An arginine, long and positively charged, sits in a glycine-rich loop of the target, a domain of the cation-independent mannose-6-phosphate receptor (UniProt P08169).

Target sequence: LLCGVSDGKQRFDLSALARHSELEQNWEAVDGSQREAEKKHFFINICHRVLQTGQARGCPEDAAVCAVDKNGSKNLGRFISSPTREKGNIQLSYSDGDECGGGQKIITNITLMCKPGDLESAPVLTTSRADGCFYEFEWRTAAACVL

Starting antibody Fv: VH: QVQLVQSGAEVKKPGASVKVSCKAFGYTFTDYYLHWVRQAPGQGLEWVGWINPNSGRTNYAQKFKGRVTMTRDTSISTAYMELSRLRSDDTAVYYCARDEGYSYGFFDYWGQGTMVTVSS VL: DIQMTQSPSSVSASVGDRVTIACRASQSISSYLNWYQQRPGKAPQLLIYAASSLQSGVPSRFSGSGSGTDFTLTINSLQPEDFATYYCQQDYRWPYTFGGGTKLEIK

Computed backbone of the complex, before any changes:
Amino acid sequence: LLCGVSDGKQRFDLSALARHSELEQNWEAVDGSQREAEKKHFFINICHRVLQTGQARGCPEDAAVCAVDKNGSKNLGRFISSPTREKGNIQLSYSDGDECGGGQKIITNITLMCKPGDLESAPVLTTSRADGCFYEFEWRTAAACVL
Amino acid sequence: QVQLVQSGAEVKKPGASVKVSCKAFGYTFTDYYLHWVRQAPGQGLEWVGWINPNSGRTNYAQKFKGRVTMTRDTSISTAYMELSRLRSDDTAVYYCARDEGYSYGFFDYWGQGTMVTVSS
Amino acid sequence: DIQMTQSPSSVSASVGDRVTIACRASQSISSYLNWYQQRPGKAPQLLIYAASSLQSGVPSRFSGSGSGTDFTLTINSLQPEDFATYYCQQDYRWPYTFGGGTKLEIK
Repeated sequence: LLCGVSDGKQRFDLSALARHSELEQNWEAVDGSQREAEKKHFFINICHRVLQTGQARGCPEDAAVCAVDKNGSKNLGRFISSPTREKGNIQLSYSDGDECGGGQKIITNITLMCKPGDLESAPVLTTSRADGCFYEFEWRTAAACVL
Repeated sequence: QVQLVQSGAEVKKPGASVKVSCKAFGYTFTDYYLHWVRQAPGQGLEWVGWINPNSGRTNYAQKFKGRVTMTRDTSISTAYMELSRLRSDDTAVYYCARDEGYSYGFFDYWGQGTMVTVSS
Repeated sequence: DIQMTQSPSSVSASVGDRVTIACRASQSISSYLNWYQQRPGKAPQLLIYAASSLQSGVPSRFSGSGSGTDFTLTINSLQPEDFATYYCQQDYRWPYTFGGGTKLEIK
């Protein structure tokens, strides 16, 4: 698996966003559509499983995205596919998450968009499908800029 | 009985270095982050940084980068904080504290504190 | 960095009183807010974590509330042993930061 993508002329590398050490923190996002007390928390890593430290300690070991709320944690997808180029952006698709009904497993897509000069921004939840099977995040970051 | 026991008080001159130790008892030393927090006389609490005893990785508050080094010796369950190029405003009690919360970063156990006095 | 502002800086109260202490974050920290008690000459001790969860062994007269940017520690029926300085601390992101402290004096 690669943590980048090349289209022959342009090369992209997301490695700066990967968190490998227990001393680092996962990237986090919060469902802004919920009241503060009922919010679902998302722990996200790039090209790597989430670090099982702090609030993410109970996340499934192979989750690349993990949702946590008062009822527990769920695997929202695994890093089993390399990122792809999508209309000037980079898409990372995490699949084979927890079962969510009808024999389906949860999938999470992250769309990374170039924002020069900003390497420490955060992902934002843009879609949480009502059946619990699909999540989308958008992320404006310098790491998504051409090398 | 979780306990953190720190080394004794130190008196130093400006420009010197100090190394404070924190020995852990009653739990698996490598399973918990250890933090260092200082308190100048009559003042509030200031976070210095942390070490993961399992990996040895560290994170320091920007104010202390370049002057602080945190290490550990897992064979004796002991963490260390070394602060160099001491100034009079480094005079403080230095605490080690354990980061316990499964999903949180609160400090559930603290060492007794080590007074470091920097004076000419 | 996330700045934590406590008010008041000190408060004087009698045994049996109800006391409230405020803590404000410079940005939303959800419920990642902890409260500590520090008696003179002693290390801080954890009272409340996650804004409102009472640490084991802490008397039920202590309670915490709030989320987002505004948080409150409440002591109901103040006891002589509650004379101390109280600190809030956020654990939402690095670096962890503390409020300036509130000194509680017993009349």

All structures and binding outcomes here are computed, not measured. Binder residues carry H: (heavy) or L: (light) and are numbered sequentially along each chain; target residues have no prefix. The template is the best design so far.

Q: The starting design has no reliable pose from which to read contacts. Will the target be bound less tightly after H:R57->G, H:G101->P, L:D91->S and L:W94->I?

A: No, far more tightly, by prediction, and this mutant becomes the template. H:P101 rests against K70 and G72, while the L:S91 backbone hydrogen-bonds to target R57. L:I94 grazes that arginine, and H:G57 makes no lasting contact. Proline may stiffen CDR-H3, but no single change can be credited.

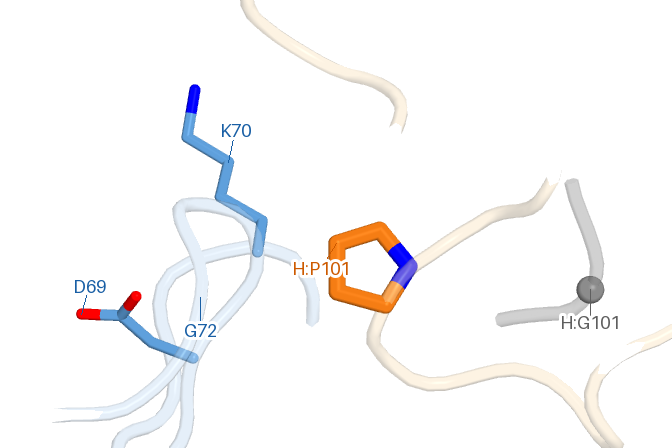
H:G101->P near D69, K70 and G72, with the old binder overlaid on the new pose (old side chain gray, new orange, target residues blue). Dashes in these pictures mark polar contacts in a single prediction; the text follows the consensus of the predictions, so the two can differ.

Q: H:D31 brushes K70 and N71, H:P101 meets K70 and G72, and H:Y104 grazes R57. Which binds more tightly, the template or the mutant with H:D31->G, H:P101->G and H:Y104->E?

A: The template, by a wide predicted margin. The mutant cannot be placed reliably. Glycine at H:101 may loosen the loop, though the other changes could contribute.

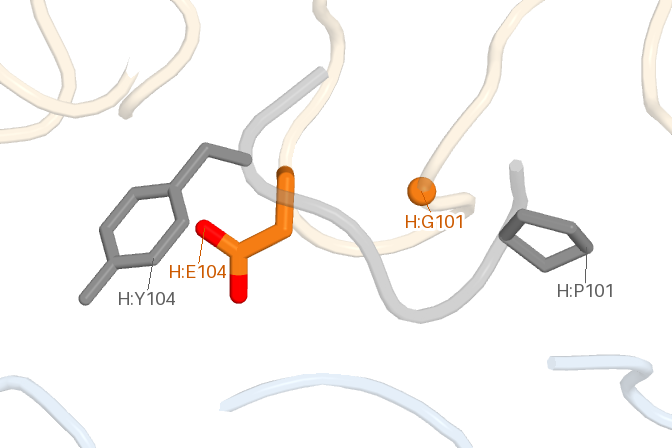
H:P101->G and H:Y104->E, with the old binder overlaid on the new pose and no target residue near enough to draw.

Q: Would you expect H:P101->G with H:Y104->W to help, replacing the same proline beside K70 and G72 and the tyrosine near R57?

A: No, it is predicted to hinder engagement severely. Again no dependable pose emerges. The shared glycine is the natural suspect, but both mutants also lose H:Y104.

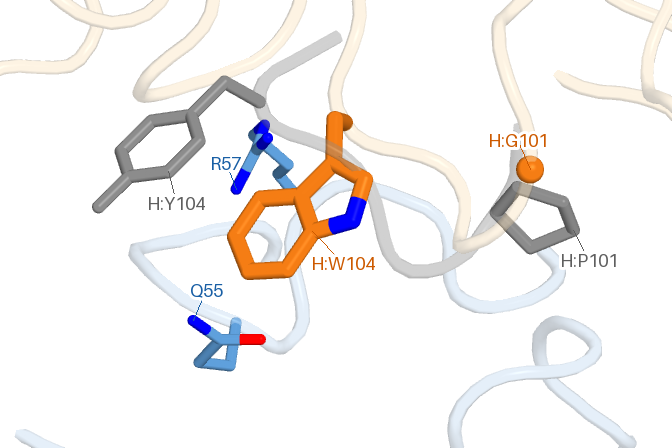
H:P101->G and H:Y104->W with Q55 and R57, the old binder overlaid on the new pose.

Q: L:S30 has no stable contact, while L:Y92 lies against T53 and G54 and hydrogen-bonds to the E22 and G54 backbones. Is L:S30->R with L:Y92->W an upgrade or a downgrade?

A: A large predicted upgrade, and both changes enter the template. L:R30 bonds to the L23 backbone and leans on Q25. L:W92 keeps the T53 and G54 contacts but loses the E22 bond. Elsewhere, H:N54 reaches N71, and H:Y102 trades D69 for F43 and Q55. The broader footprint may explain the gain.

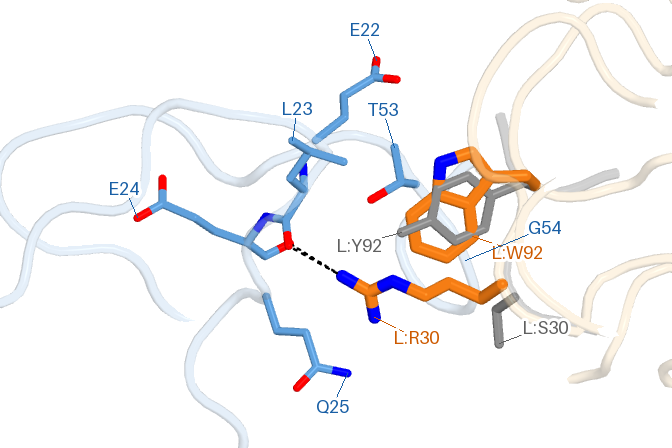
L:Y92->W and L:S30->R beside E22, L23, Q25, T53 and G54.

Q: H:P101 touches K70 and G72, L:R30 touches L23 and Q25, and L:W92 covers T53 and G54. How would you characterise the effect of H:P101->G, L:R30->Y and L:W92->Y?

A: Very unfavourable: predicted binding suffers, and the pose becomes uncertain. An earlier template accommodated L:Y92, so suspicion falls again on glycine at H:101, with L:Y30 a possible contributor.

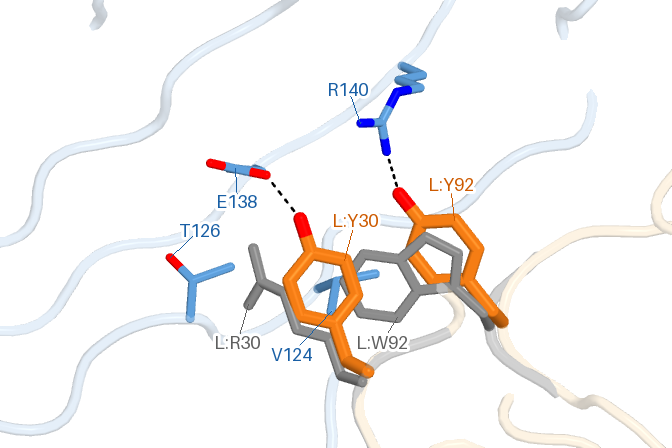
L:R30->Y and L:W92->Y with V124, T126, E138 and R140, the old binder overlaid on the new pose.

Q: H:N54 contacts N71, H:E100 skims R57, and H:Y102 nestles among H41, F43, Q55 and V68. Suppose H:N54->W, H:E100->W and H:Y102->T are introduced. What happens to binding?

A: It is expected to weaken greatly, with no trustworthy pose remaining. Threonine may be too short to cover that partly hydrophobic patch, and two new tryptophans could crowd the loops.

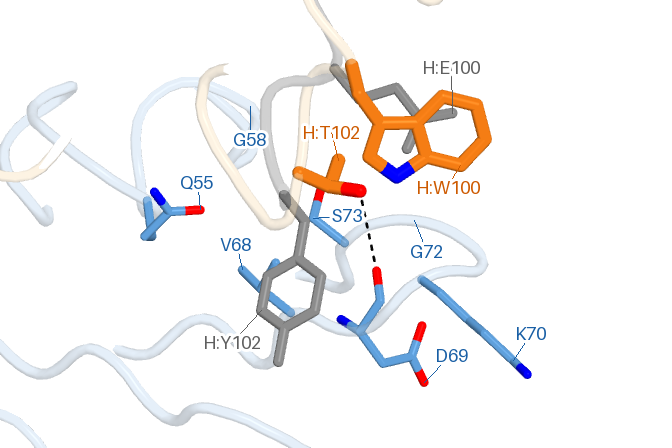
H:Y102->T and H:E100->W with Q55, V68, D69 and K70, the old binder overlaid on the new pose.

Q: H:D99 forms a salt bridge with R57, which H:E100 skims. H:P101 meets K70 and G72, L:R30 meets L23 and Q25, and L:W92 meets T53 and G54. Will the target be bound less tightly after H:D99->E, H:E100->D, H:P101->W, L:R30->S and L:W92->Y?

A: No, more tightly in the model, and all five changes carry forward. H:E99 keeps the salt bridge, H:D100 and L:S30 have no lasting contact, and L:Y92 regains its E22 bond. H:W101 spreads across H41, V68, D69 and K70, while CDR-H2 gains bonds to the K70 and N71 backbones. Proline is therefore dispensable; a broad indole may supply through packing what proline offered through stiffness.

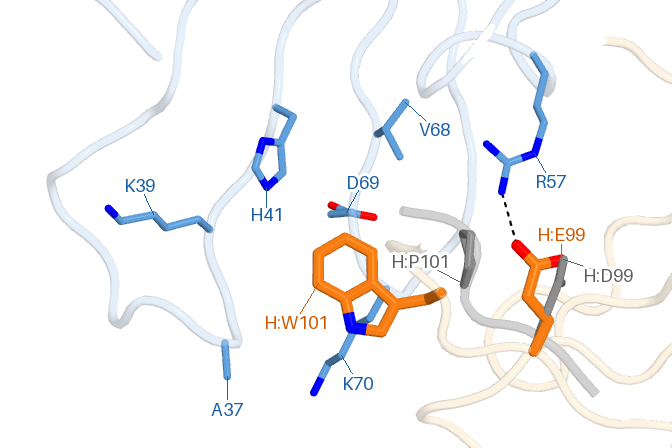
H:P101->W and H:D99->E among H41, R57, V68, D69 and K70.

Q: Neither H:D100 nor L:A50 holds on to the target. Which binds more tightly, the template or the mutant with H:D100->P and L:A50->K?

A: Neither; their predictions look equivalent, and the template stays. H:D31 gains contact with K70, but both new residues remain unengaged, which probably explains the tolerance.

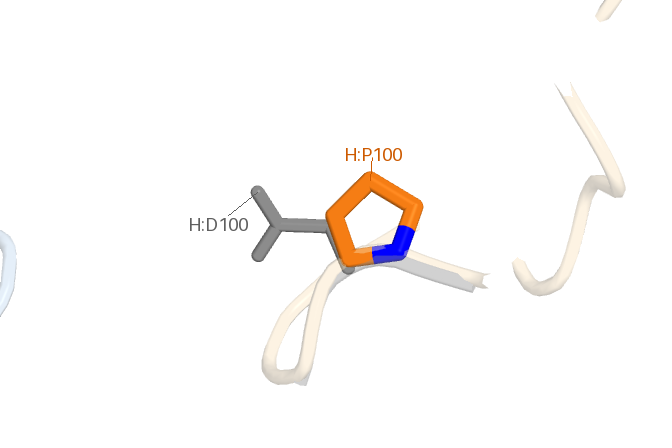
H:D100->P, with no target residue close enough to show.

Q: Framework residue H:K65 and loop residue L:S30 both lack stable target contacts. Would you expect H:K65->Q with L:S30->R to help?

A: No, modelled engagement seems unaffected, and neither change is kept. H:Q65 finds no partner, while L:R30 touches and hydrogen-bonds to Q25. A peripheral bond may barely repay the cost of displacing water.

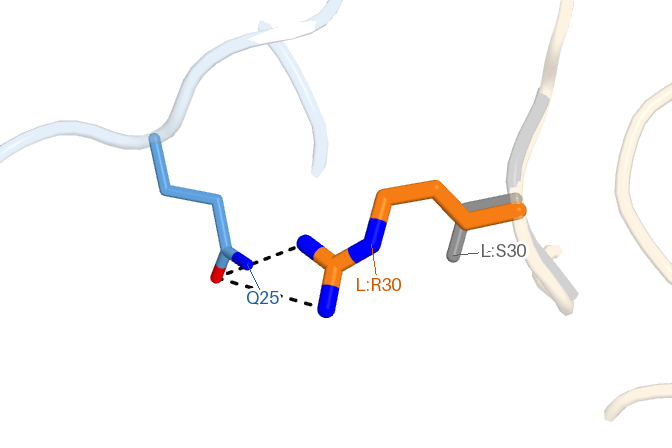
L:S30->R beside Q25.

Q: H:N52 and H:N54 each bond to the K70 backbone and touch N71. L:R93 lies against T53 and E22, forming a salt bridge with the latter. Is the mutant with H:N52->Q, H:N54->Q and L:R93->Y an upgrade or a downgrade?

A: A predicted downgrade. H:Q52 preserves its contacts, but H:Q54 loses the K70 bond, and L:Y93 keeps the packing without the salt bridge. Bonds from L:Q27 to E22 and L:Y32 to the Q55 backbone also disappear. These polar losses plausibly add up.

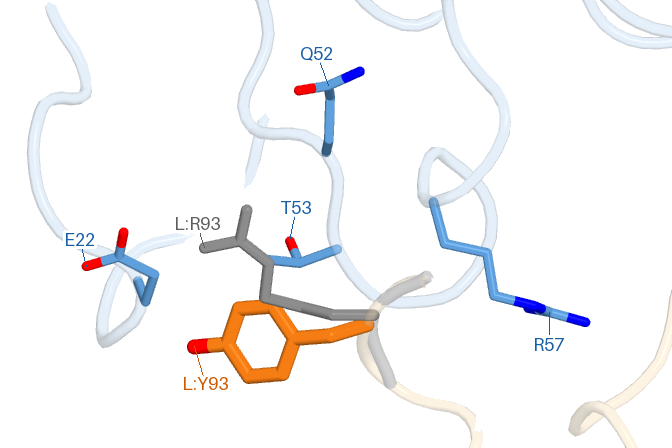
L:R93->Y with E22, Q52, T53 and R57.

Q: H:N59 and L:R24 make no lasting contact, and L:S28 only brushes L23. How would you characterise the effect of H:N59->R, L:R24->Q and L:S28->Y?

A: Mildly favourable: computed binding improves slightly, making this the template. H:R59 reaches the G58 and C59 backbones, whose carbonyls should suit arginine's hydrogen-bond donors. L:Y28 covers E22 and L23 and bonds to E22 through its backbone, while L:Q24 stays unengaged. L:Q27 loses its E22 bond, perhaps limiting the gain.

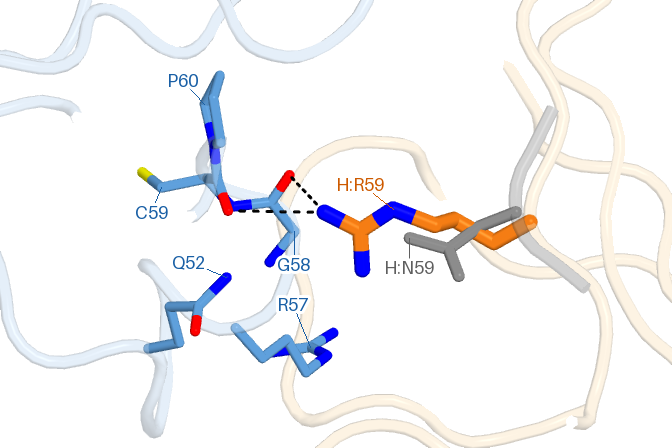
H:N59->R near R57, G58, C59 and P60.

Q: H:D100, L:S30 and L:A50 have no steady partners on the target. Suppose H:D100->P, L:S30->R and L:A50->T are introduced. What happens to binding?

A: It is predicted to weaken sharply. L:R30 bonds to Q25, and the other two remain unengaged. K70 loses its salt bridge with H:D31 and its bond from H:N54, as CDR-H2 bonds shift toward N71. The contacts do not explain so large a drop. Two of these changes appeared in neutral mutants, so L:T50, the combination or the newer template could be responsible.

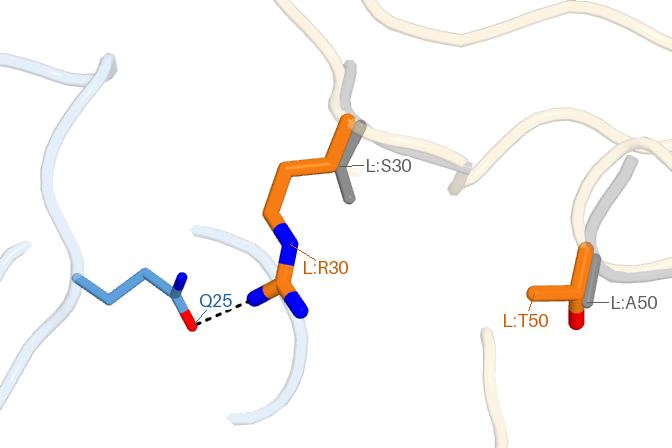
L:S30->R and L:A50->T, shown with Q25.

Q: H:R59 bonds to the G58 and C59 backbones, and the L:S91 backbone bonds to R57. Will the target be bound less tightly after H:R59->Y and L:S91->E?

A: Yes, far less tightly by prediction, with no credible pose. Tyrosine cannot reproduce arginine's bonding, and glutamate may fit poorly at L:91 despite the positive charge nearby. The starting design is also acidic there, though neither case isolates that position.

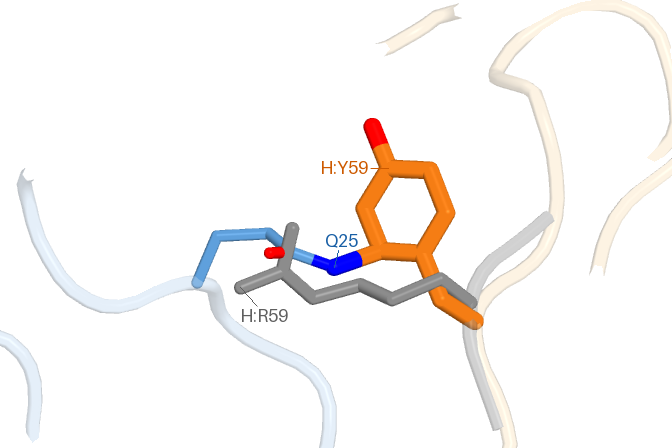
H:R59->Y with Q25, the old binder overlaid on the new pose.

Q: H:Y33 grazes G72 and S73, while H:Y102 lies against H41 and Q55 and hydrogen-bonds to H41. Which binds more tightly, the template or the mutant with H:Y33->T and H:Y102->Q?

A: The template, by a large computed margin. H:T33 loses touch, H:Q102 only skims H41 and Q55, and K70 loses its links to H:D31 and H:N54. The aromatic rings probably provide packing that these smaller polar side chains cannot.

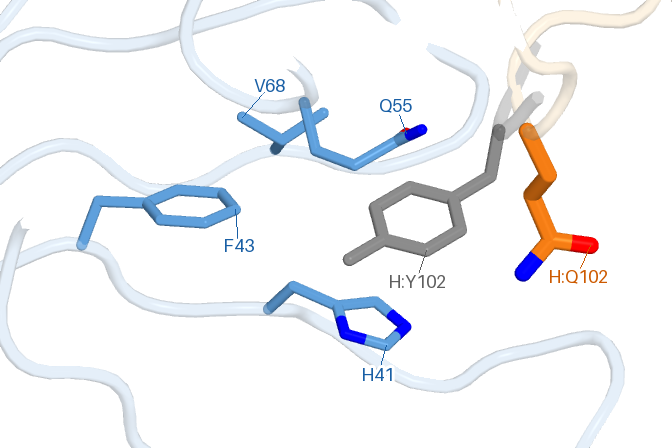
H:Y102->Q beside H41, F43, Q55 and V68.

The best design overall is the template completed by H:N59->R, L:R24->Q and L:S28->Y. It also retains H:G57, H:E99, H:D100, H:W101, L:S91 and L:I94 from earlier changes. Its interface is confidently modelled, and its predicted binding is far better than the start's.

Final sequence: VH: QVQLVQSGAEVKKPGASVKVSCKAFGYTFTDYYLHWVRQAPGQGLEWVGWINPNSGGTRYAQKFKGRVTMTRDTSISTAYMELSRLRSDDTAVYYCAREDWYSYGFFDYWGQGTMVTVSS VL: DIQMTQSPSSVSASVGDRVTIACQASQYISSYLNWYQQRPGKAPQLLIYAASSLQSGVPSRFSGSGSGTDFTLTINSLQPEDFATYYCQQSYRIPYTFGGGTKLEIK

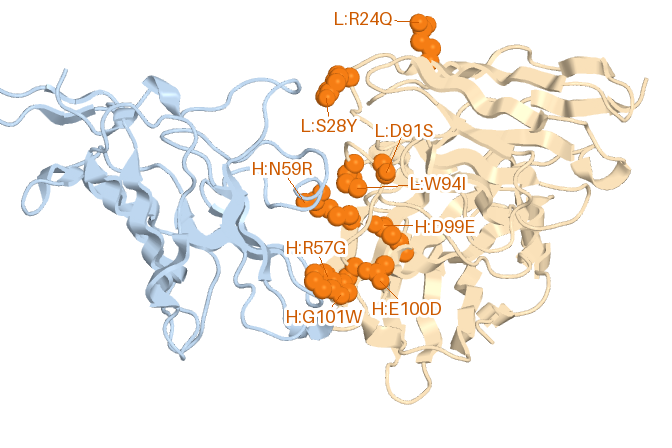
The final complex, with the target pale blue, the binder pale orange and side chains that differ from the start as orange spheres.

The predictions favour surrounding target R57 with an acid at H:99, backbone hydrogen bonds from H:S103 and L:S91, and packing from L:I94 and L:Y96. They favour aromatics at H:101 and H:102 over H41, Q55 and V68, and tyrosine or tryptophan at L:92 against T53 and G54. Short polar side chains at H:52, H:54 and H:55 suit the K70 and N71 backbones, with acidic H:D31 pairing with the lysine. Arginine at H:59 and tyrosine at L:28 may add a little more.

The predictions argue most consistently against glycine at H:101. They also disfavour mutants with an acid at L:91, a small polar residue at H:102, a replacement for H:Y104, or the loss of H:N54 and L:R93 together. Each of these cautions is inferred from changes made in combination.